Substitutions in a minibinder against a pyridoxamine 5'-phosphate oxidase family protein

The site on this pyridoxamine 5'-phosphate oxidase family protein from Paenibacillus terrigena posed a mixed chemical problem. Aliphatic and aromatic side chains lay among polar groups and exposed loop backbone, so a binder had to cover nonpolar surface while supplying partners for the hydrogen-bonding groups it buried. All structures and all effects on binding were computed rather than measured.

Target sequence: MNEVRYKIREVLDQDRIEAFLRKARIGHLGMVDGQLPYVVPLNFVWTNGKLYFHGATGGRRNQVMSANPEVCLTVCEEYGTITDPVPAKTDTAYMSVMIFGKAEPVDDLDEATHVLQEMINKYVPSYYNRPLSKQHVDKYRSAVFGGPVQVYRIDPYHITAKENPIEEQKMYKSEKLI

Starting binder, 68 residues: MRRLTFDEQVKVAIRVFATEKPKNINETLEKAKPYLSDEDYEELRRKFMPEGYGPFLFLEYQSIQQDH

Co-folded model of the target and the binder:
């Protein structure tokens, strides 16, 4: 595994990494399809020190993960431009996390139901009045894809994080219309 | 209108969720109603609200968006 290339920007604070992962909405799941790279965007939840996602069964992603569960999931957010009177010192504020692990199906119905509820809470808060039930999770079959809802877990064996923090006094702000 | 299967009714609701940006499940069903017969709408509503498979609407939408 590669180290963070610019050590000065390395983030080692686990609480900051986890707070970032709880709020970020899009990850890119990197996989190995034989000798080919295969990367797909997805929504995820970070909970209990693990990263979870779900999706359709029977597609290319599931075939690739079943053949080789080794994955790298990246999460990145840009916070804006850091200005400087010297143009060459203008920079970008950002946070970036790479999560390495094996993508494994969640077979435990309680774990799967909890994760799916966390997904609902994160992406569509207050949209539904009632929590998911285990019975419905167990019995539901996709109207579009025909299979069960499959939850996957990445239990990280390696996490790297890198940032260039916001510098509040130097952030670029667009002028408002006059 | 011919009767739709439940799966076809759910696909109507997913399309409404994706294209009309309803603010909650009740608005989703209301905006789906013009695309469904009264019988199809009542079946969808009964199975989705309040106890049914409502939250799976979003989970289906998410799966479609991630299907590459």
């Amino acid at each position: 595994m590669n180290e963070v290339r610019y050590k000065i920007r390395e983030v080692l604070d686990q609480d900051r990494i986890e707070a970032f992962l709880r709020k970020a909405r899009i990850g890119h799941l990197g996989m190995v399809d034989g000798q080919l790279p295969y990367v797909v965007p997805l929504n995820f939840v970070w909970t209990n020190g693990k990263l979870y996602f779900h999706g359709a069964t029977g597609g290319r992603r599931n075939q690739v993960m079943s053949a080789n569960p080794e994955v790298c999931l990246t999460v990145c957010e840009e916070y804006g431009t850091i200005t400087d009177p010297v143009p060459a010192k203008t920079d970008t504020a950002y946070m970036s996390v790479m999560i390495f692990g094996k993508a494994e199906p969640v077979d435990d119905l309680d774990e799967a139901t909890h994760v799916l509820q966390e997904m609902i809470n994160k992406y569509v808060p207050s949209y539904y009045n009632r929590p998911l039930s285990k019975q419905h999770v167990d019995k539901y079959r996709s109207a579009v894809f025909g299979g069960p809802v499959q939850v996957y877990r990445i239990d990280p064996y390696h996490i790297t994080a890198k940032e260039n923090p916001i510098e509040e006094q130097k952030m670029y702000k667009s002028e408002k219309l006059i | 209108m011919r009767r739709l299967t439940f799966d076809e009714q759910v696909k109507v609701a997913i399309r409404v969720f994706a294209t009309e940006k309803p603010k909650n499940i009740n608005e989703t069903l209301e905006k789906a109603k013009p695309y469904l017969s009264d019988e199809d709408y009542e079946e969808l509503r009964r199975k989705f609200m309040p106890e049914g498979y409502g939250p799976f609407l979003f989970l289906e939408y998410q799966s479609i968006q991630q299907d590459h």

In the starting model, the binder's fourth helix made most of the contacts, running from the target's H136 and Y140 past L116 and I120 to L42 and N43. Its first helix lay against the target's A143 and V144, and the region around the start of its second helix met the target's Y127. Each trial modified the best design so far and was compared with it.

Trial 1 changed D to S at position 7, in the first helix, and was predicted to give a better binder. The aspartate had rested against the target's A143, whereas the serine hydrogen-bonded to that residue's backbone. The new bond may have outweighed the packing lost by the binder's Y53, P55 and F56. The substitution was carried forward.

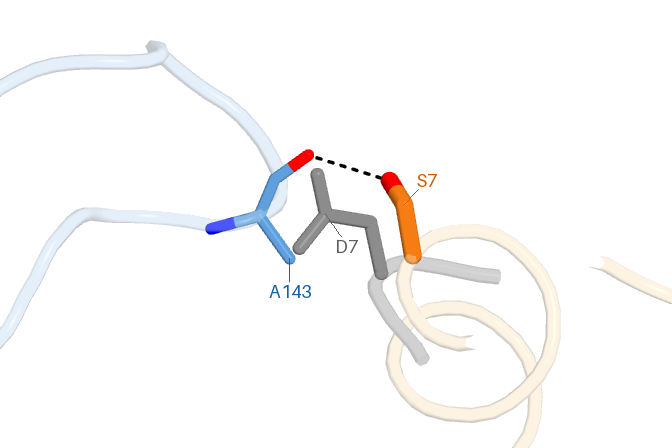
D to S at position 7 beside target A143, with the old side chain gray, the new one orange and target residues blue, as in all close-ups. In every panel, a dashed line is a polar contact in that particular model; the discussion ignores those that don't recur across predictions.

Trial 2 changed L to D at position 59, in the fourth helix, and the computed effect on binding was strongly destabilizing. The leucine had sat among the target's H54, L116, M119 and I120, and the variant could not be placed reliably. Burying a carboxylate in this largely nonpolar pocket probably cost too much desolvation.

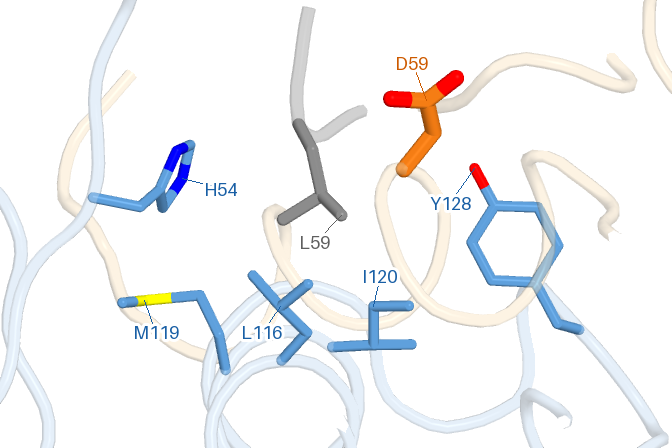
L to D at position 59, overlaid on the earlier pose, with target H54, L116, M119, I120 and Y128.

Trial 3 combined S to D at position 7, F to E at position 56 and E to N at position 60. Predicted affinity was much lower, with no dependable binding mode. The binder's F56 had packed against the target's L132, H136, V137 and Y140, while its E60 had hydrogen-bonded to the target's Y140, S142 and A143 backbone. Charging the first site and shortening the second were both plausible causes.

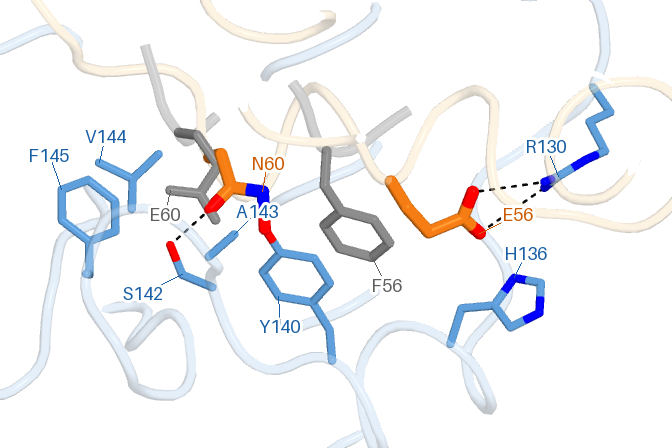
F to E at position 56 and E to N at position 60, near target H136, Y140, S142 and A143.

Trial 4 introduced V to L at position 10, S to D at position 37 and I to E at position 64, and the result was expected to bind far more poorly. Its position on the target was uncertain. The binder's V10 had touched the target's A143, its loop residue S37 had no steady contact, and its I64 had covered the target's V144 and F145. Glutamate seemed ill suited to that nonpolar patch, although its effect was not isolated.

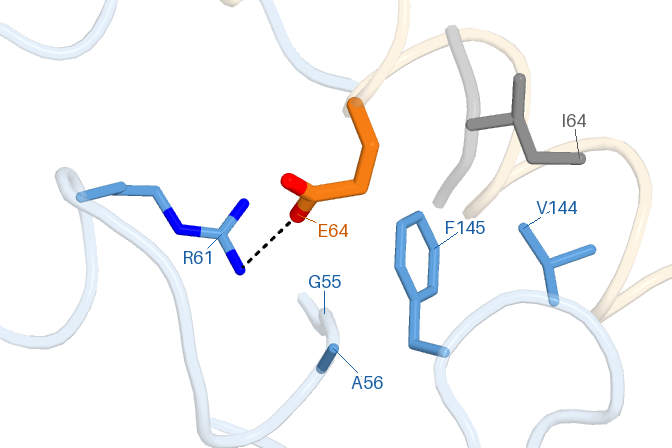
I to E at position 64, with target G55, A56, R61, V144 and F145.

Trial 5, N to Y at position 24, was computed to destabilize binding severely and left the pose unresolved. This loop asparagine had bonded to the target's Y127 through its own backbone, so the contact alone did not explain the loss. Asparagine often caps the start of a helix, and tyrosine may have disturbed that local geometry.

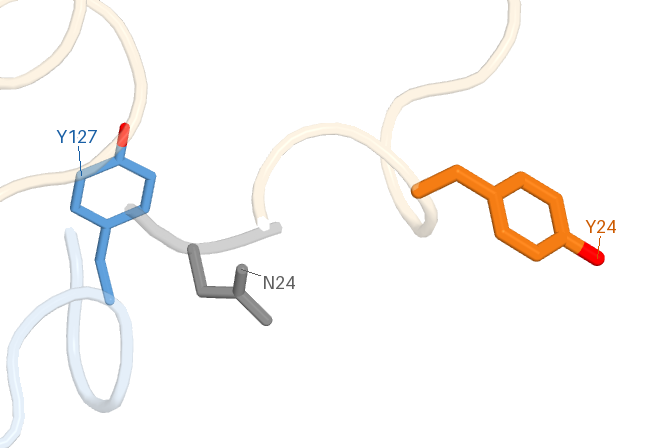
N to Y at position 24, overlaid on the earlier pose, with target Y127.

Trial 6 combined E to D at position 60, Q to M at position 62 and Q to N at position 66. Modelled affinity fell sharply, and no convincing complex emerged. Besides the bonds made by the binder's E60, its Q62 had hydrogen-bonded to the target's N43 and H54, and its Q66 to the backbone of the same pair. Shorter side chains may have fallen short of their partners, and methionine lacked the amide, but these effects could not be separated.

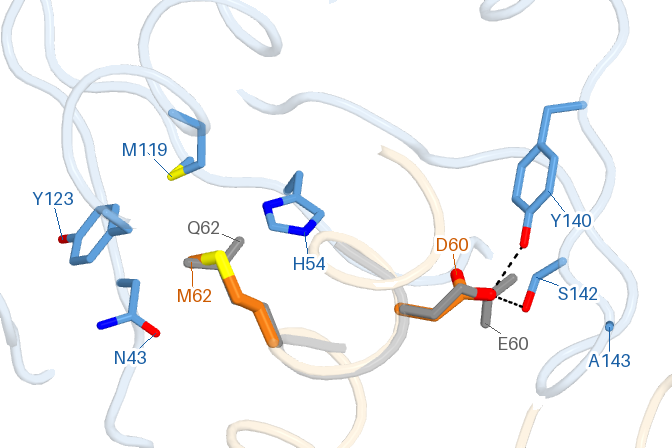
E to D at position 60 and Q to M at position 62, near target N43, H54, Y140 and S142.

With E to R at position 60, trial 7 was predicted to yield a far inferior binder, again without a settled pose. Glutamate could accept hydrogen bonds from the hydroxyls of the target's Y140 and S142 and from the nearby backbone. Arginine, a longer and positively charged donor, presumably could not reproduce that arrangement.

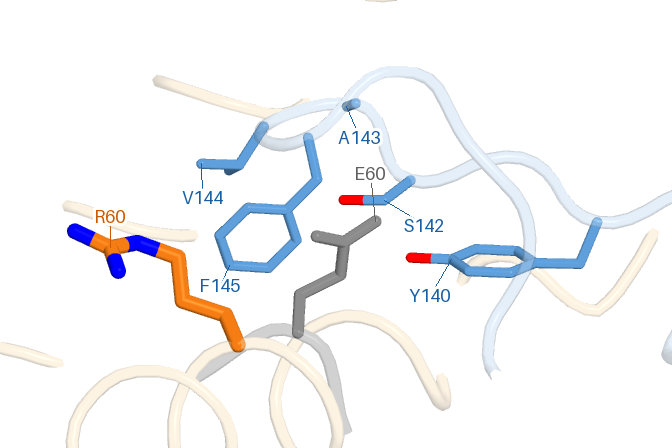
E to R at position 60, with target Y140, S142, A143, V144 and F145.

Trial 8 changed K to E at position 11, in the first helix, with an unfavorable computed effect on binding. Both side chains only grazed the target's V144, so the contacts did not account for the difference. The charge reversal may have acted at longer range or within the binder.

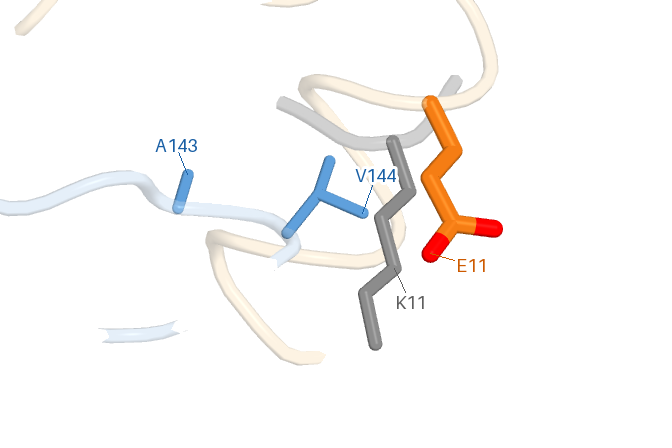
K to E at position 11, with target A143 and V144.

In trial 9, L to F at position 59 left predicted affinity about the same. Phenylalanine kept the leucine's contacts with the target's H54, L116, M119 and I120 and also reached V149. The binder's F58 gained contact with the target's M119, while its Q62 lost that contact and its I64 lost the target's V144. The pocket apparently accepted a larger nonpolar group at some cost to neighboring packing. Leucine was retained.

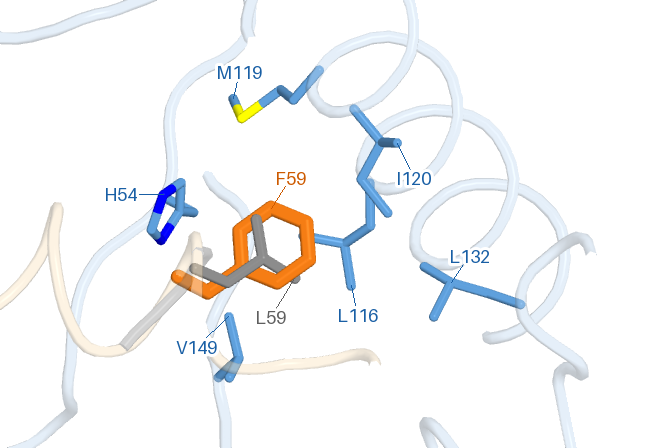
L to F at position 59, with target H54, L116, M119, I120, L132 and V149.

Trial 10, Y to D at position 53, was expected to give a much weaker binder and produced no trustworthy pose. This fourth-helix tyrosine had packed against the target's Y140 and A143 and hydrogen-bonded to the R141 backbone. Aspartate probably offered neither the surface nor the reach to replace it.

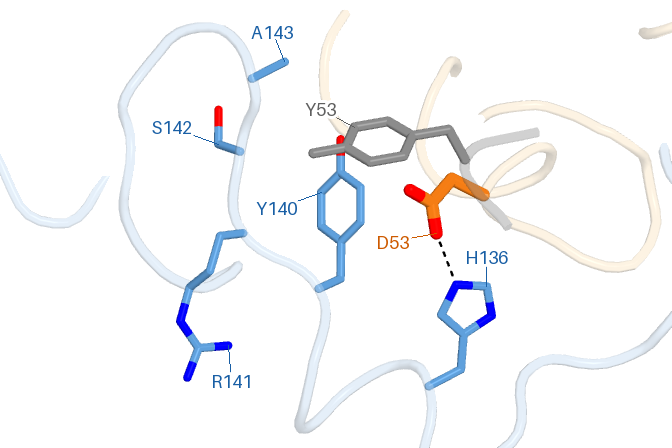
Y to D at position 53, with target H136, Y140, R141, S142 and A143.

Trial 11 combined G to V at position 54, F to M at position 58 and E to Y at position 60. The calculated effect was heavily destabilizing, and the binder's placement was unclear. The backbones of the binder's G54 and F58 had bonded to the target's Y128, and the F58 ring had packed against the target's Y123, V124 and Y128. Crowding by valine, loss of the ring or loss of the E60 carboxylate could each have contributed.

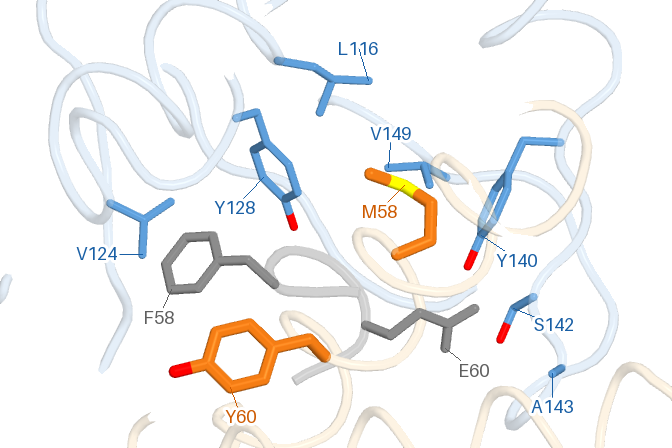
F to M at position 58 and E to Y at position 60, overlaid on the earlier pose, near target V124, Y128, Y140 and S142.

Trial 12 combined S to D at position 7, I to E at position 25 and S to A at position 63, and predicted affinity was much higher. The restored aspartate again rested on the target's A143 without the serine's hydrogen bond. At the start of the second helix, glutamate kept the isoleucine's packing against the target's Y127 and Y128, and a backbone-to-backbone bond with Y127, present in the starting model, reappeared. In the fourth helix, serine had packed on the target's F145, whereas alanine lightly touched the target's H54, G55, A56 and F145.

Elsewhere, the binder's P50 gained a backbone bond to the target's R130 and its Y53 and F56 regained packing, while its F58 lost the bond to the target's Y128. Glutamate generally suits a helix's amino end, and alanine favors helices and is easier to bury than serine, but no substitution could be credited individually. All three were carried forward.

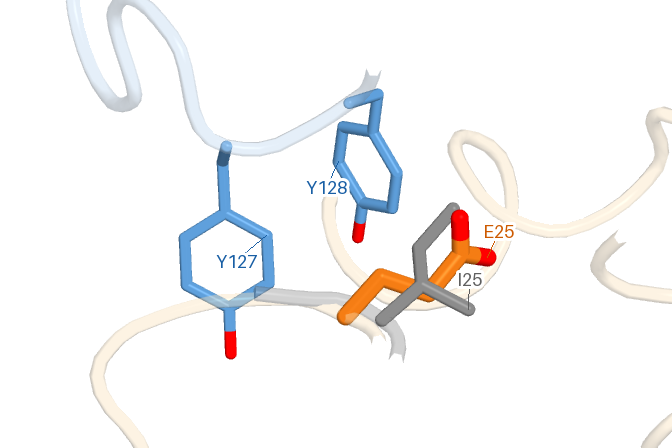
I to E at position 25, with target Y127 and Y128.

Trial 13 introduced K to D at position 11, I to N at position 14 and N to T at position 24. The variant was predicted to bind far worse and had no reliable pose. The binder's K11 had packed on the target's V144, its I14 had only brushed that residue, and its N24 backbone had bonded to the target's Y127. An acid at position 11 echoed trial 8, although the other changes may have disturbed the binder's fold.

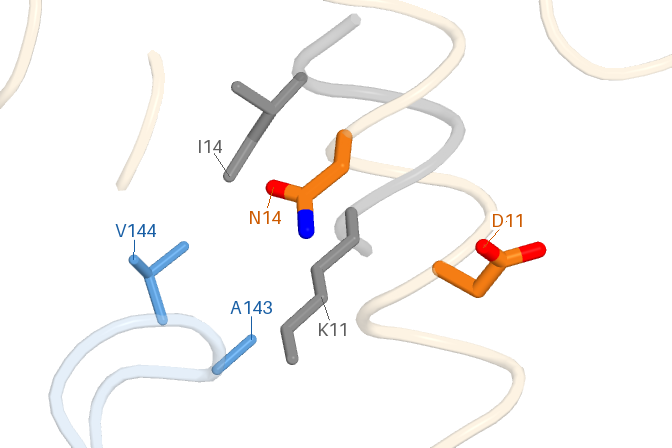
K to D at position 11 and I to N at position 14, overlaid on the earlier pose, with target A143 and V144.

Trial 14, F to D at position 56, was computed to be strongly detrimental to binding, with no well-defined complex. The ring had filled a pocket formed by the target's L132, H136, V137, Y140 and V149. A short, charged side chain would probably have left this space unfilled, supporting the suspicion raised about glutamate here in trial 3.

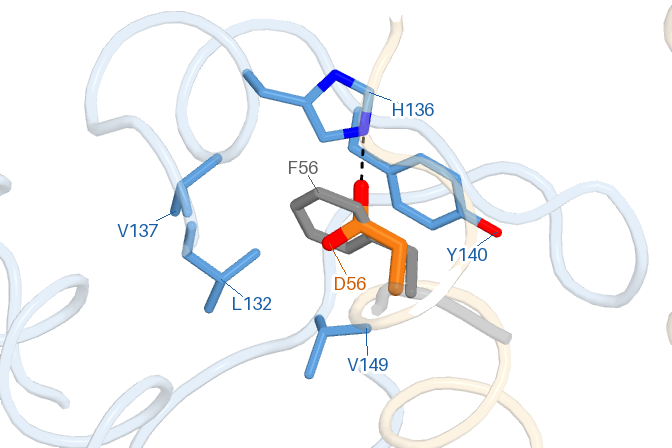
F to D at position 56, with target L132, H136, V137, Y140 and V149.

In trial 15, P to R at position 22 greatly lowered predicted affinity and left the binding mode in doubt. The proline's backbone had hydrogen-bonded to the target's Y127. Arginine could in principle make the same bond, so the loss may have reflected proline's role in stiffening the loop.

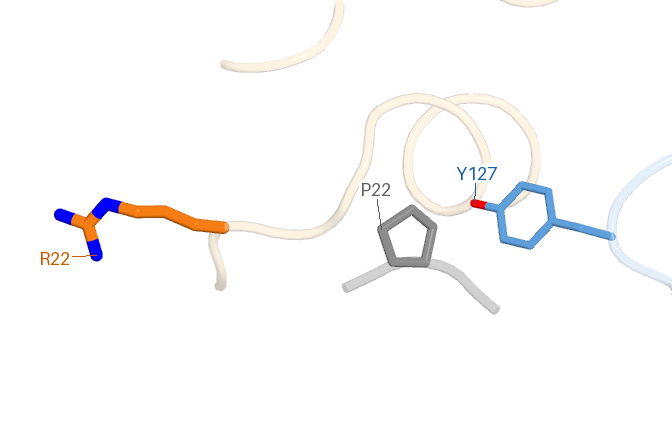
P to R at position 22, overlaid on the earlier pose, with target Y127.

With K to W at position 23, trial 16 was expected to give a far poorer binder, and its pose was indeterminate. The lysine had made only marginal contact with the target's Y127, which did not explain so large an effect. The bulky indole may have altered the loop's shape.

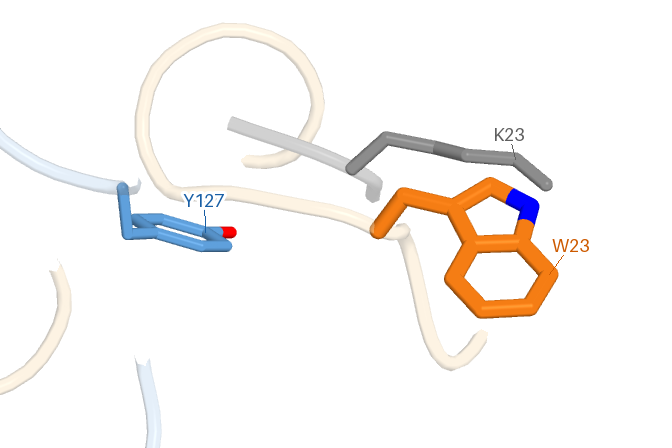
K to W at position 23, overlaid on the earlier pose, with target Y127.

Trial 17 combined E to Q at position 25, P to A at position 50 and Q to S at position 66, with a roughly neutral computed effect on binding. Glutamine kept the contacts with the target's Y127 and Y128 and added a hydrogen bond to N129. Alanine, in the third helix, preserved the backbone bond to the target's R130. Serine still packed on the target's L42 but bonded to its R61 instead of the N43 and H54 backbone. The binder's M49 gained a backbone bond to the target's N129, while its G54 lost one to the target's Y128. Gains and losses apparently balanced, and the substitutions were not kept.

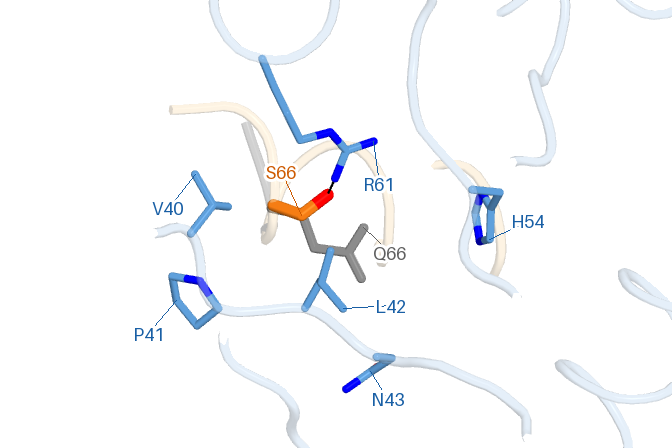
Q to S at position 66, with target V40, P41, L42, N43, H54 and R61.

In trial 18, E to R at position 25 made predicted affinity much lower, and no credible pose was found. Isoleucine, glutamate and glutamine had all packed against the target's Y127 and Y128, so a negative charge was evidently not required. Arginine's length, or its positive charge at the helix's amino end, may have been the obstacle.

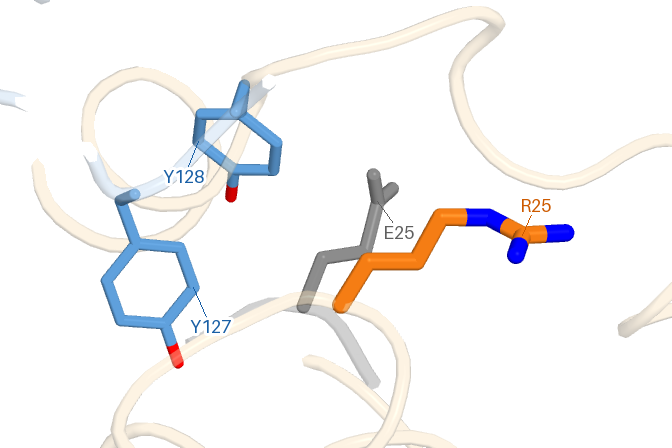
E to R at position 25, overlaid on the earlier pose, with target Y127 and Y128.

The best design overall came from trial 12. It had a confidently modelled interface and was predicted to bind far better than the starting design. Because position 7 had reverted, it differed only by I to E at position 25 and S to A at position 63.

Final binder: MRRLTFDEQVKVAIRVFATEKPKNENETLEKAKPYLSDEDYEELRRKFMPEGYGPFLFLEYQAIQQDH

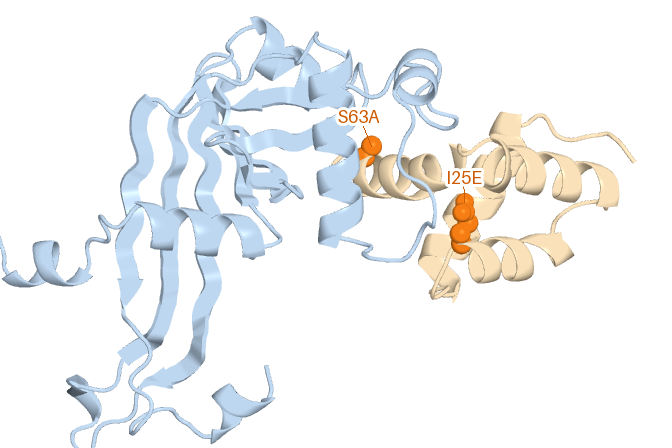
The whole final complex, with the target pale blue, the binder pale orange and side chains that differ from the start as orange spheres.

The predictions favored a binder whose fourth helix filled the target's nonpolar pockets: tyrosine at position 53 against Y140, phenylalanine at position 56 against L132 and V137, and leucine or phenylalanine at position 59 against L116 and I120. Aspartate was strongly disfavored at all three positions. The preferred polar residue at position 60 was glutamate, bonding to the target's Y140, S142 and adjacent backbone. The binder's F58, Q62 and I64 also carried the interface, although they were changed only in combinations, and position 66 accepted serine in one combination.

Beside the target's Y127 and Y128, the predictions favored keeping the binder's P22, K23 and N24, followed by glutamate or possibly glutamine at position 25, and they favored alanine at position 63 as part of the same design. They argued against acids in the nonpolar pockets or at position 11, arginine at positions 22, 25 and 60, and large aromatic side chains at positions 23 and 24.